The nanobody covered a largely looped surface of the (deoxy)nucleoside triphosphate pyrophosphohydrolase from Saccharicrinis aurantiacus, where hydrophobic side chains lay beside polar and charged ones. All structures and outcomes here were computed, and none was tested experimentally.

Target sequence: MNEIHVSCAIIIKNDKILLAQRSINMQHPLLFEFPGGKIEENESPEESIQREIIEELSCTITIHEKLPLFRHNYNNRAIVLHPFICHIKTGTAVNLEHRQIVWSEFNKLSTFEWVEADIAIYEYLTEKYTTLKNECFKDDY

Starting nanobody: EVQLVESGGGLVQAGGSLRLSCVASGIDISTRVMAWYRQPPGNERDWVATIYRDETGYADSVKGRFTVSRDNAKNTLYLQMNSLEPEDTATYYCWDRKNKIWGQGTLVTVSS

The predicted pose of the binder on its target:
């Protein structure tokens, strides 16, 4: 079975996550996904996601955390997703390649119609959101 | 009950044309994301074309040769296939994304 490695970015701003809707001309048309793309030869997953976000959203990101890899099998290939929790470093996200981009609250991710490969990632995020918020509030007051 | 019934397949020589039809019942296709897929012999189903309202999208392998359209009065989805190649040989399926329902398929065989 062929493996295709894809990077994706979970861009968080103001407690919301950036989602991208695939265009009608893409495979899996009109479904929502995390922005990203195929990792190229001689490119690390980190280099890939930095490049993809510039190409798709015209902004730069800082990677905060690398999440576990997620594997999704189609009949003739596997997609191995490399998800990164990110923050915007410079610029503002501008939709360059998708039908639209949407900033969603964590608790509303399930209301979107998702690319099948990305479902496990958003489910992981919704289960872990309380943990992430608690770590941000671990102050010694 | 939702049903999708494809027709119009057959044997055609390379370079020829066919028009496939998908008659829908139990849904109103005018408001739906509808698609054509195809399954070559011994292979997986591949996306061919999508229509949603006034928008259409195509796989690169068929762009410029295939046209998806619909007739809302007849609740029928069409796929016009021109300049057919042997690689287009497949069973063609109509698909309603919302209900995740497929038709039974119509076979297209393109001979060289």
């Amino acid at each position: 079975m062929n493996e295709i490695h894809v990077s994706c970015a979970i861009i968080i701003k103001n407690d919301k996550i950036l989602l991208a809707q695939r265009s009608i001309n893409m495979q899996h048309p009109l479904l929502f996904e995390f922005p990203g793309g195929k990792i190229e030869e001689n490119e690390s997953p980190e280099e890939s996601i930095q490049r993809e976000i510039i190409e798709e959203l015209s902004c730069t990101i800082t990677i905060h955390e690398k999440l576990p890899l997620f594997r999704h099998n189609y009949n003739n290939r596997a997609i191995v997703l490399h998800p990164f929790i990110c923050h915007i470093k410079t610029g503002t996200a501008v939709n360059l390649e998708h039908r639209q981009i949407v900033w969603s609250e964590f608790n509303k991710l399930s209301t979107f119609e998702w690319v099948e490969a990305d479902i496990a990632i958003y489910e992981y995020l919704t289960e872990k959101y309380t943990t992430l918020k608690n770590e941000c509030f671990k102050d010694d007051y | 009950e939702v049903q999708l019934v494809e027709s119009g397949g057959g044997l055609v020589q390379a370079g020829g044309s066919l028009r496939l039809s998908c008659v829908a019942s139990g849904i109103d296709i005018s408001t739906r994301v509808m698609a054509w897929y195809r399954q070559p012999p011994g292979n997986e189903r591949d996306w061919v074309a999508t229509i949603y309202r006034d928008e259409t999208g195509y796989a690169d392998s068929v762009k410029g040769r295939f046209t998806v359209s619909r007739d809302n009065a007849k609740n029928t989805l069409y796929l016009q296939m021109n300049s057919l190649e042997p690689e287009d040989t497949a069973t063609y399926y109509c698909w309603d994304r919302k209900n995740k329902i497929w038709g039974q398929g119509t076979l297209v065989t393109v001979s060289s």

Numbering runs sequentially along each chain, rather than by an antibody scheme. The starting design met the target's I24–L31 stretch, along with N75, N76, R99 and E113. It served as the first baseline, the best design so far, from which each mutant was made. All mutations were in the binder.

## Mutant 1

T50W, E55M, G57H and R97I appeared to leave predicted affinity lower. Binder E55 in CDR2 had formed a salt bridge with target R99. R97 in CDR3 had formed another with target E113 and hydrogen-bonded to the P29 backbone. Neutral replacements could form neither bridge, and no reliable pose emerged.

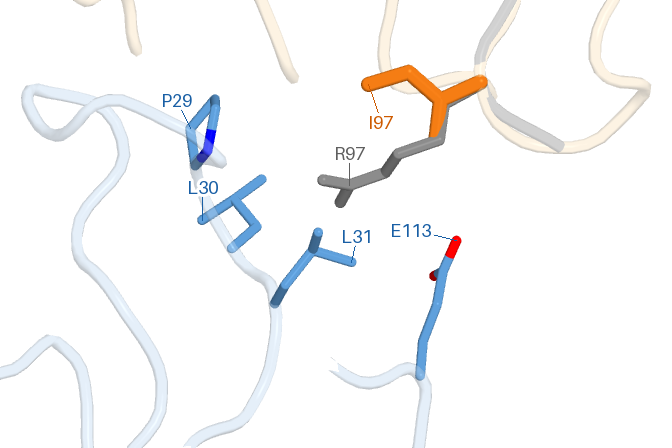
R97I overlaid on the earlier pose near target P29, L30, L31 and E113, with the old side chain gray, the new orange and target residues blue. Only one of the repeated predictions is pictured each time, with dashes for its possible hydrogen bonds; a bond that most other predictions lack is treated as absent in the text.

## Mutant 2

Following Y52P, predicted affinity fell below the baseline. The CDR2 tyrosine had rested against target L30. Proline lacks its reach and constrains the backbone, either of which might explain why the mutant could not be placed reliably.

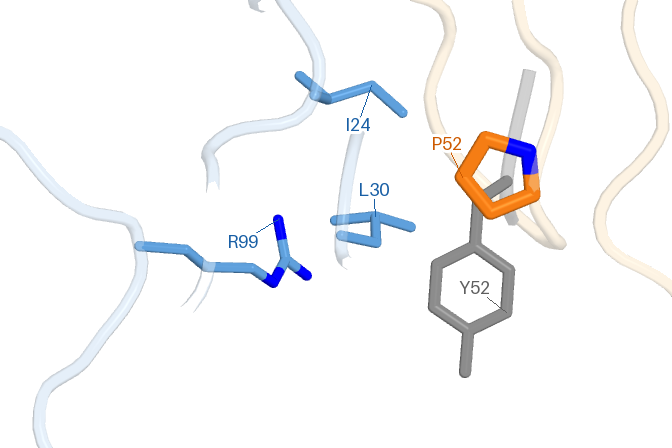
Y52P with target I24, L30 and R99.

## Mutant 3

The T50L, Y52W, T56E and R97L mutant was a weaker predicted binder than the baseline. It enlarged the side chains facing target I24, P29 and L30 and removed the charge paired with E113. Its pose was uncertain, and no single cause could be identified.

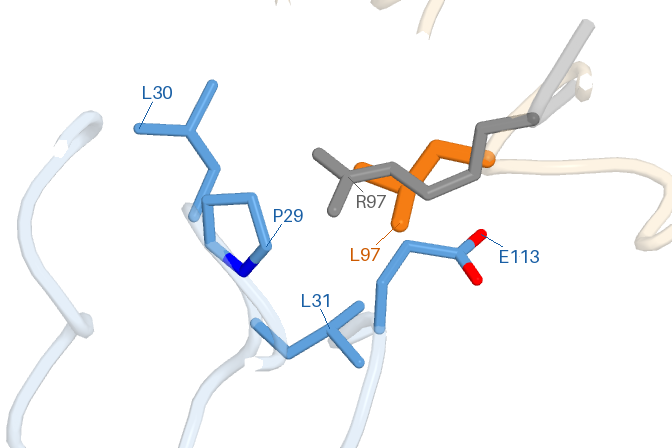
R97L with target P29, L30, L31 and E113.

## Mutant 4

T50S and K98F seemed to lower predicted affinity. Serine removed a methyl group from a residue lying against target I24 and P29, while binder K98 had made no lasting contact. Without a dependable pose, their effects could not be separated.

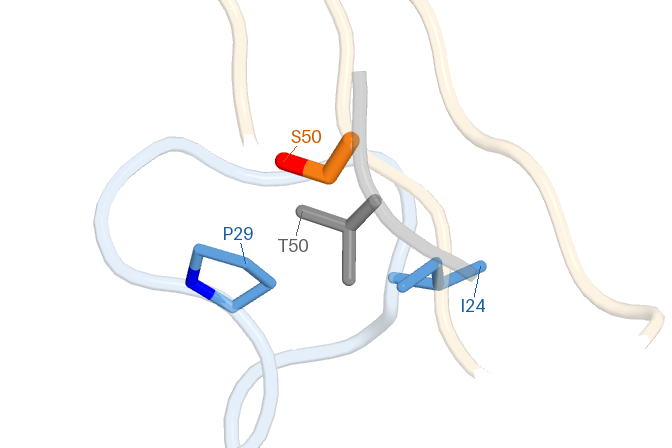
T50S with target I24 and P29.

## Mutant 5

After I51R and R97P, modelled affinity decreased. Binder I51 had only grazed target I24, whereas proline at 97 could supply neither arginine's hydrogen bond nor its salt bridge. The binding arrangement was unresolved.

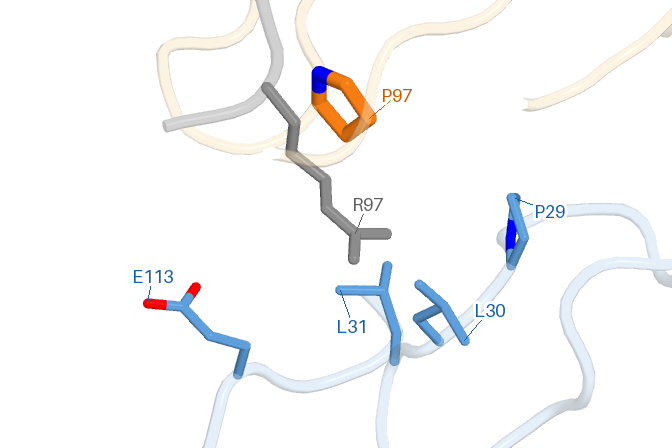
R97P with target P29, L30, L31 and E113.

## Mutant 6

The G57L and Y58P mutant was predicted to bind more weakly. Both CDR2 positions had only brushed the target near N25. No clear pose emerged, perhaps because losing glycine and adding proline restricted the binder's backbone.

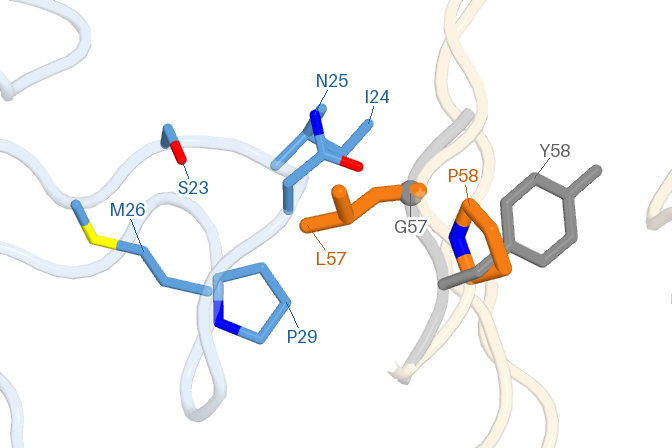
G57L and Y58P overlaid on the earlier pose near target I24, N25 and M26.

## Mutant 7

R32H and K98F appeared to raise predicted affinity, and both were carried forward. They replaced positive side chains in CDR1 and CDR3 with rings. Neither position touched the target steadily before or after, so contacts did not explain the gain.

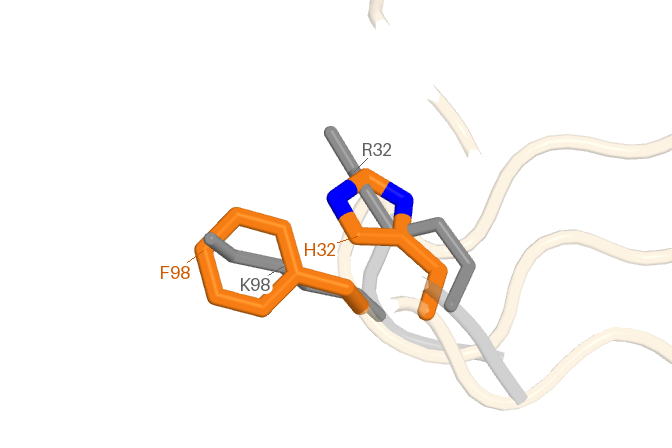
R32H and K98F, with no target residue close enough to draw.

## Mutant 8

With T31E, Y52G, R53E and R97Q, predicted affinity dropped far below the new baseline. Binder positions 31 and 53 had lacked stable contacts. Losing the ring against target L30 and the charge opposite E113 seemed likelier causes, although the pose was too uncertain to tell.

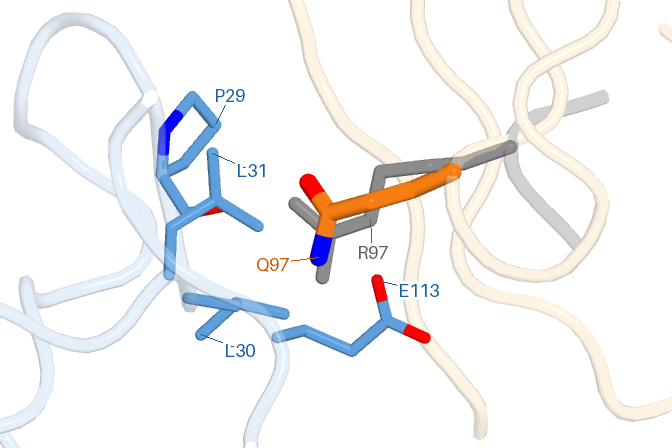
R97Q with target P29, L30, L31 and E113.

## Mutant 9

The Y52F, T56R, G57S and Y58T mutant was a much weaker predicted binder and had no trustworthy pose. Phenylalanine retained the ring that had met target L30, so the missing hydroxyl or the changes skirting target I24 and N25 may have been responsible.

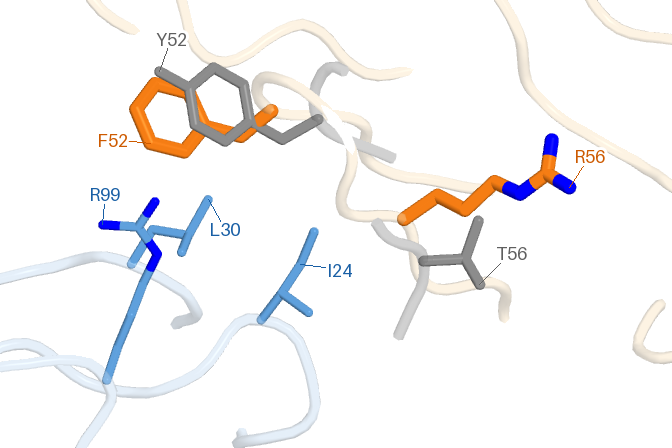
Y52F and T56R with target I24, L30 and R99.

## Mutant 10

Y52V and E55K seemed to leave predicted affinity much lower. Valine shortened the side chain facing target L30, and lysine put a positive charge where glutamate had paired with target R99. Repulsion was plausible, but the mutant could not be positioned with confidence.

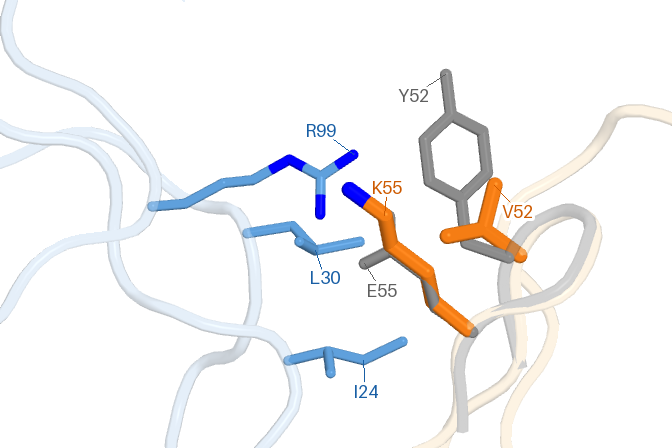
E55K and Y52V overlaid on the earlier pose near target I24, L30 and R99.

## Mutant 11

Following T50W and E55D, computed affinity fell sharply. Tryptophan may have crowded target I24 and P29, while aspartate kept the negative charge but had less reach toward target R99. No settled pose was available to distinguish these explanations.

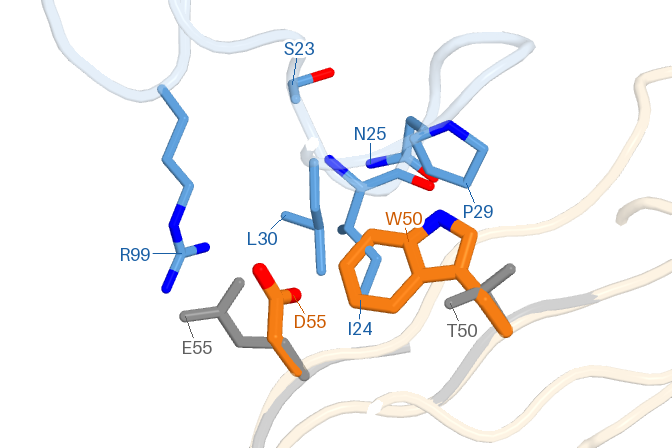
T50W and E55D overlaid on the earlier pose near target I24, P29 and R99.

## Mutant 12

The Y58G mutant was a stronger predicted binder and became the baseline. Tyrosine had skimmed target N25, and glycine only skimmed I24 and N25. These faint contacts explained little, though less bulk or a freer backbone may have helped CDR2 settle.

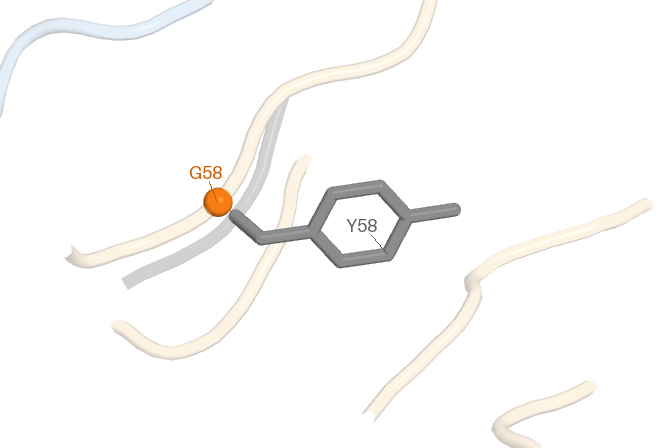
Y58G, with no target residue close enough to draw.

## Mutant 13

R53Q and G58Y appeared to reduce predicted affinity greatly. Binder position 53 still made no steady contact, and 58 remained marginal beside target I24 and N25. The loss agreed with a preference for glycine at 58, but R53Q could have contributed.

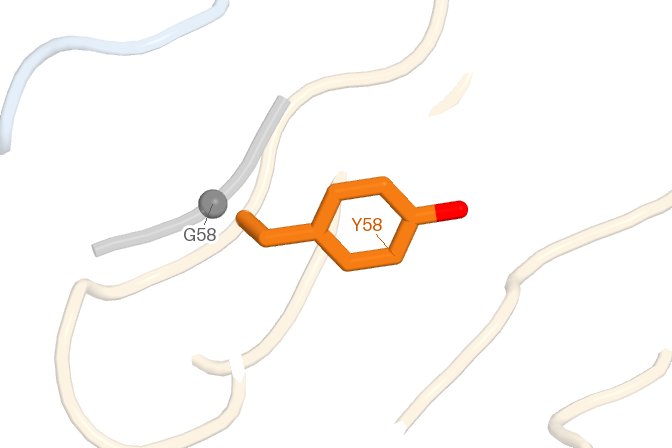
G58Y, with no target residue close enough to draw.

## Mutant 14

After V33Y, T50S, G58D and R97Y, modelled affinity decreased steeply, and the pose became unreliable. A large ring replaced the compact CDR1 valine against target L30, and another replaced the arginine paired with target E113. Crowding, lost charge or the loss of glycine could each have mattered.

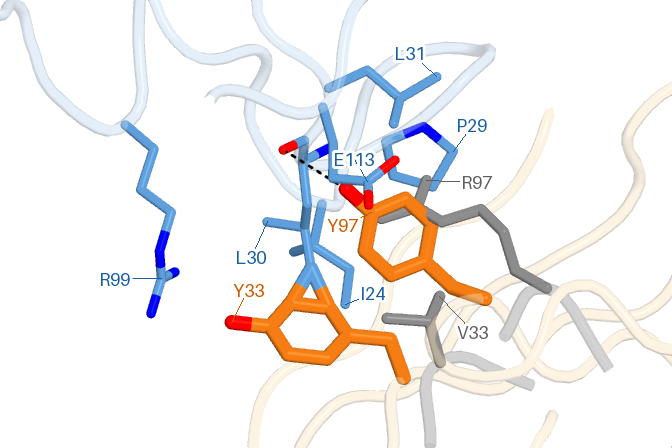
R97Y and V33Y with target P29, L30, L31 and E113.

## Mutant 15

The T31I, T50S, I51R and R97P mutant was a far stronger predicted binder, and all four mutations were kept. Binder P97 gave up the E113 salt bridge and P29 hydrogen bond, instead nestling its nonpolar ring against target P29 and L31. S50 still met target I24 and P29, R51 grazed I24, and I31 had no steady contact.

The interface also shifted. Binder V33 reached target P29, and framework Y37 hydrogen-bonded to the H28 backbone. Framework W47 left P29, while E44 traded packing against target N75 for N76. Three of these mutations had appeared in mutants 4 and 5, suggesting that their value depended on the surrounding sequence.

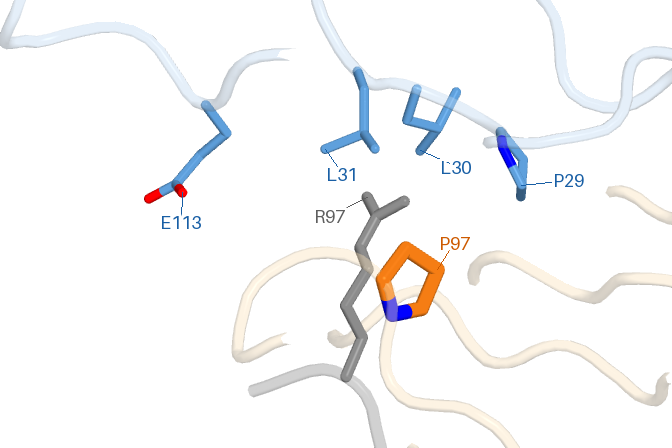
R97P with target P29, L30, L31 and E113.

## Mutant 16

Y52V seemed to leave predicted affinity far lower. In this baseline, the tyrosine lay against both target L30 and R99. Valine kept L30 and picked up I24 but lost R99, suggesting that the ring's reach across to the arginine mattered.

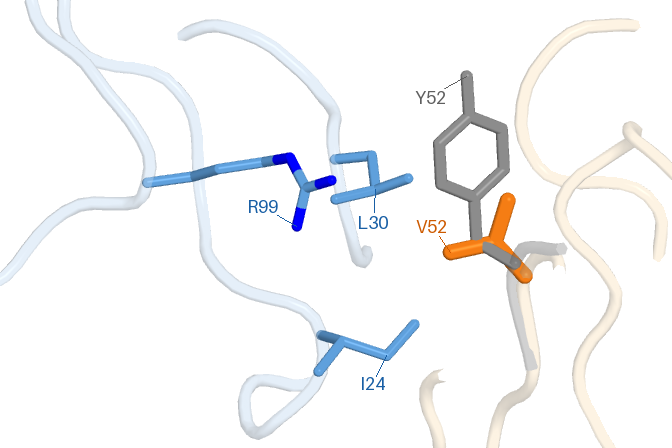
Y52V with target I24, L30 and R99.

## Mutant 17

With V33R, Y52N, G58L and F98Y, predicted affinity dropped heavily. Binder V33, Y52 and F98 had all converged on target L30, with F98 by now also touching L31 and E113. More polar side chains probably suited this leucine-rich patch poorly, although no credible pose showed how.

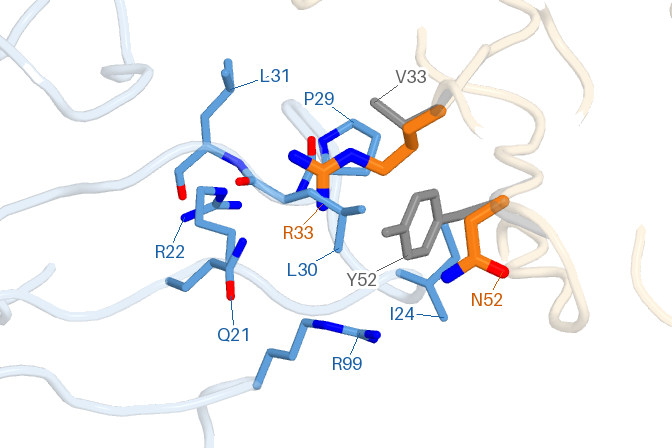
V33R and Y52N overlaid on the earlier pose near target P29, L30 and R99.

## Mutant 18

The S50T and P97R mutant was a far weaker predicted binder than the baseline. T50 touched the same target residues as serine, and R97 regained its E113 salt bridge and P29 hydrogen bond. However, the binder lost the contacts of V33 with P29, Y37 with H28 and Y52 with R99. The serine and proline, as a pair, apparently allowed a fit worth more than the recovered bonds.

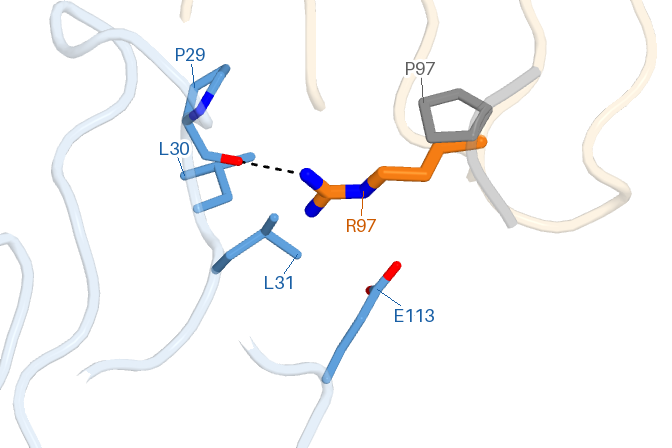
P97R with target P29, L30, L31 and E113, the old binder overlaid on the new pose.

## The resulting design

Mutant 15 was the best overall, carrying T31I, R32H, T50S, I51R, Y58G, R97P and K98F. Its predicted binding was far better than the start's, with moderate confidence in the modelled interface.

Final sequence: EVQLVESGGGLVQAGGSLRLSCVASGIDISIHVMAWYRQPPGNERDWVASRYRDETGGADSVKGRFTVSRDNAKNTLYLQMNSLEPEDTATYYCWDPFNKIWGQGTLVTVSS

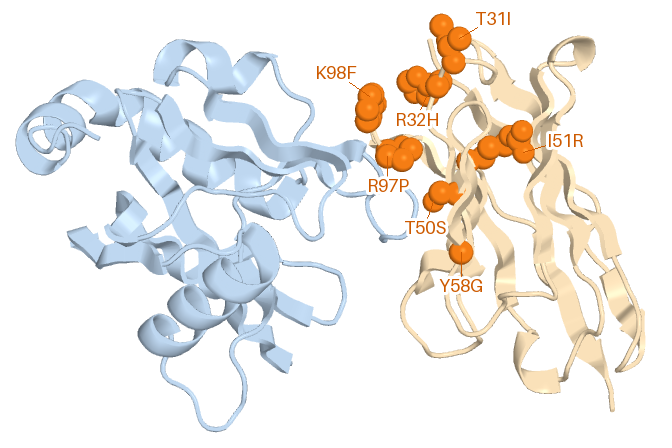
The whole final complex, with the target pale blue, the binder pale orange and side chains differing from the start as orange spheres.

## What the predictions favored

The predictions favored nonpolar packing around target P29, L30 and L31, supplied by the binder's compact V33, P97 and aromatic F98. They favored a small S50 alongside P97, a tyrosine at 52 spanning target L30 and R99, and glycine at 58. Binder E55 supplied a negative charge for R99, although it was never changed alone.

Unmutated binder residues completed the interface. Y37 and W95 met target H28, W47 covered N25 to Q27, and E44 and K100 hydrogen-bonded to the backbones of N76 and W114, respectively.

The clearest change to avoid was shortening Y52. Evidence from combined mutations also argued against bulk at 33, 50 or 58, against replacing E55, and against restoring T50 and R97 for the sake of a salt bridge.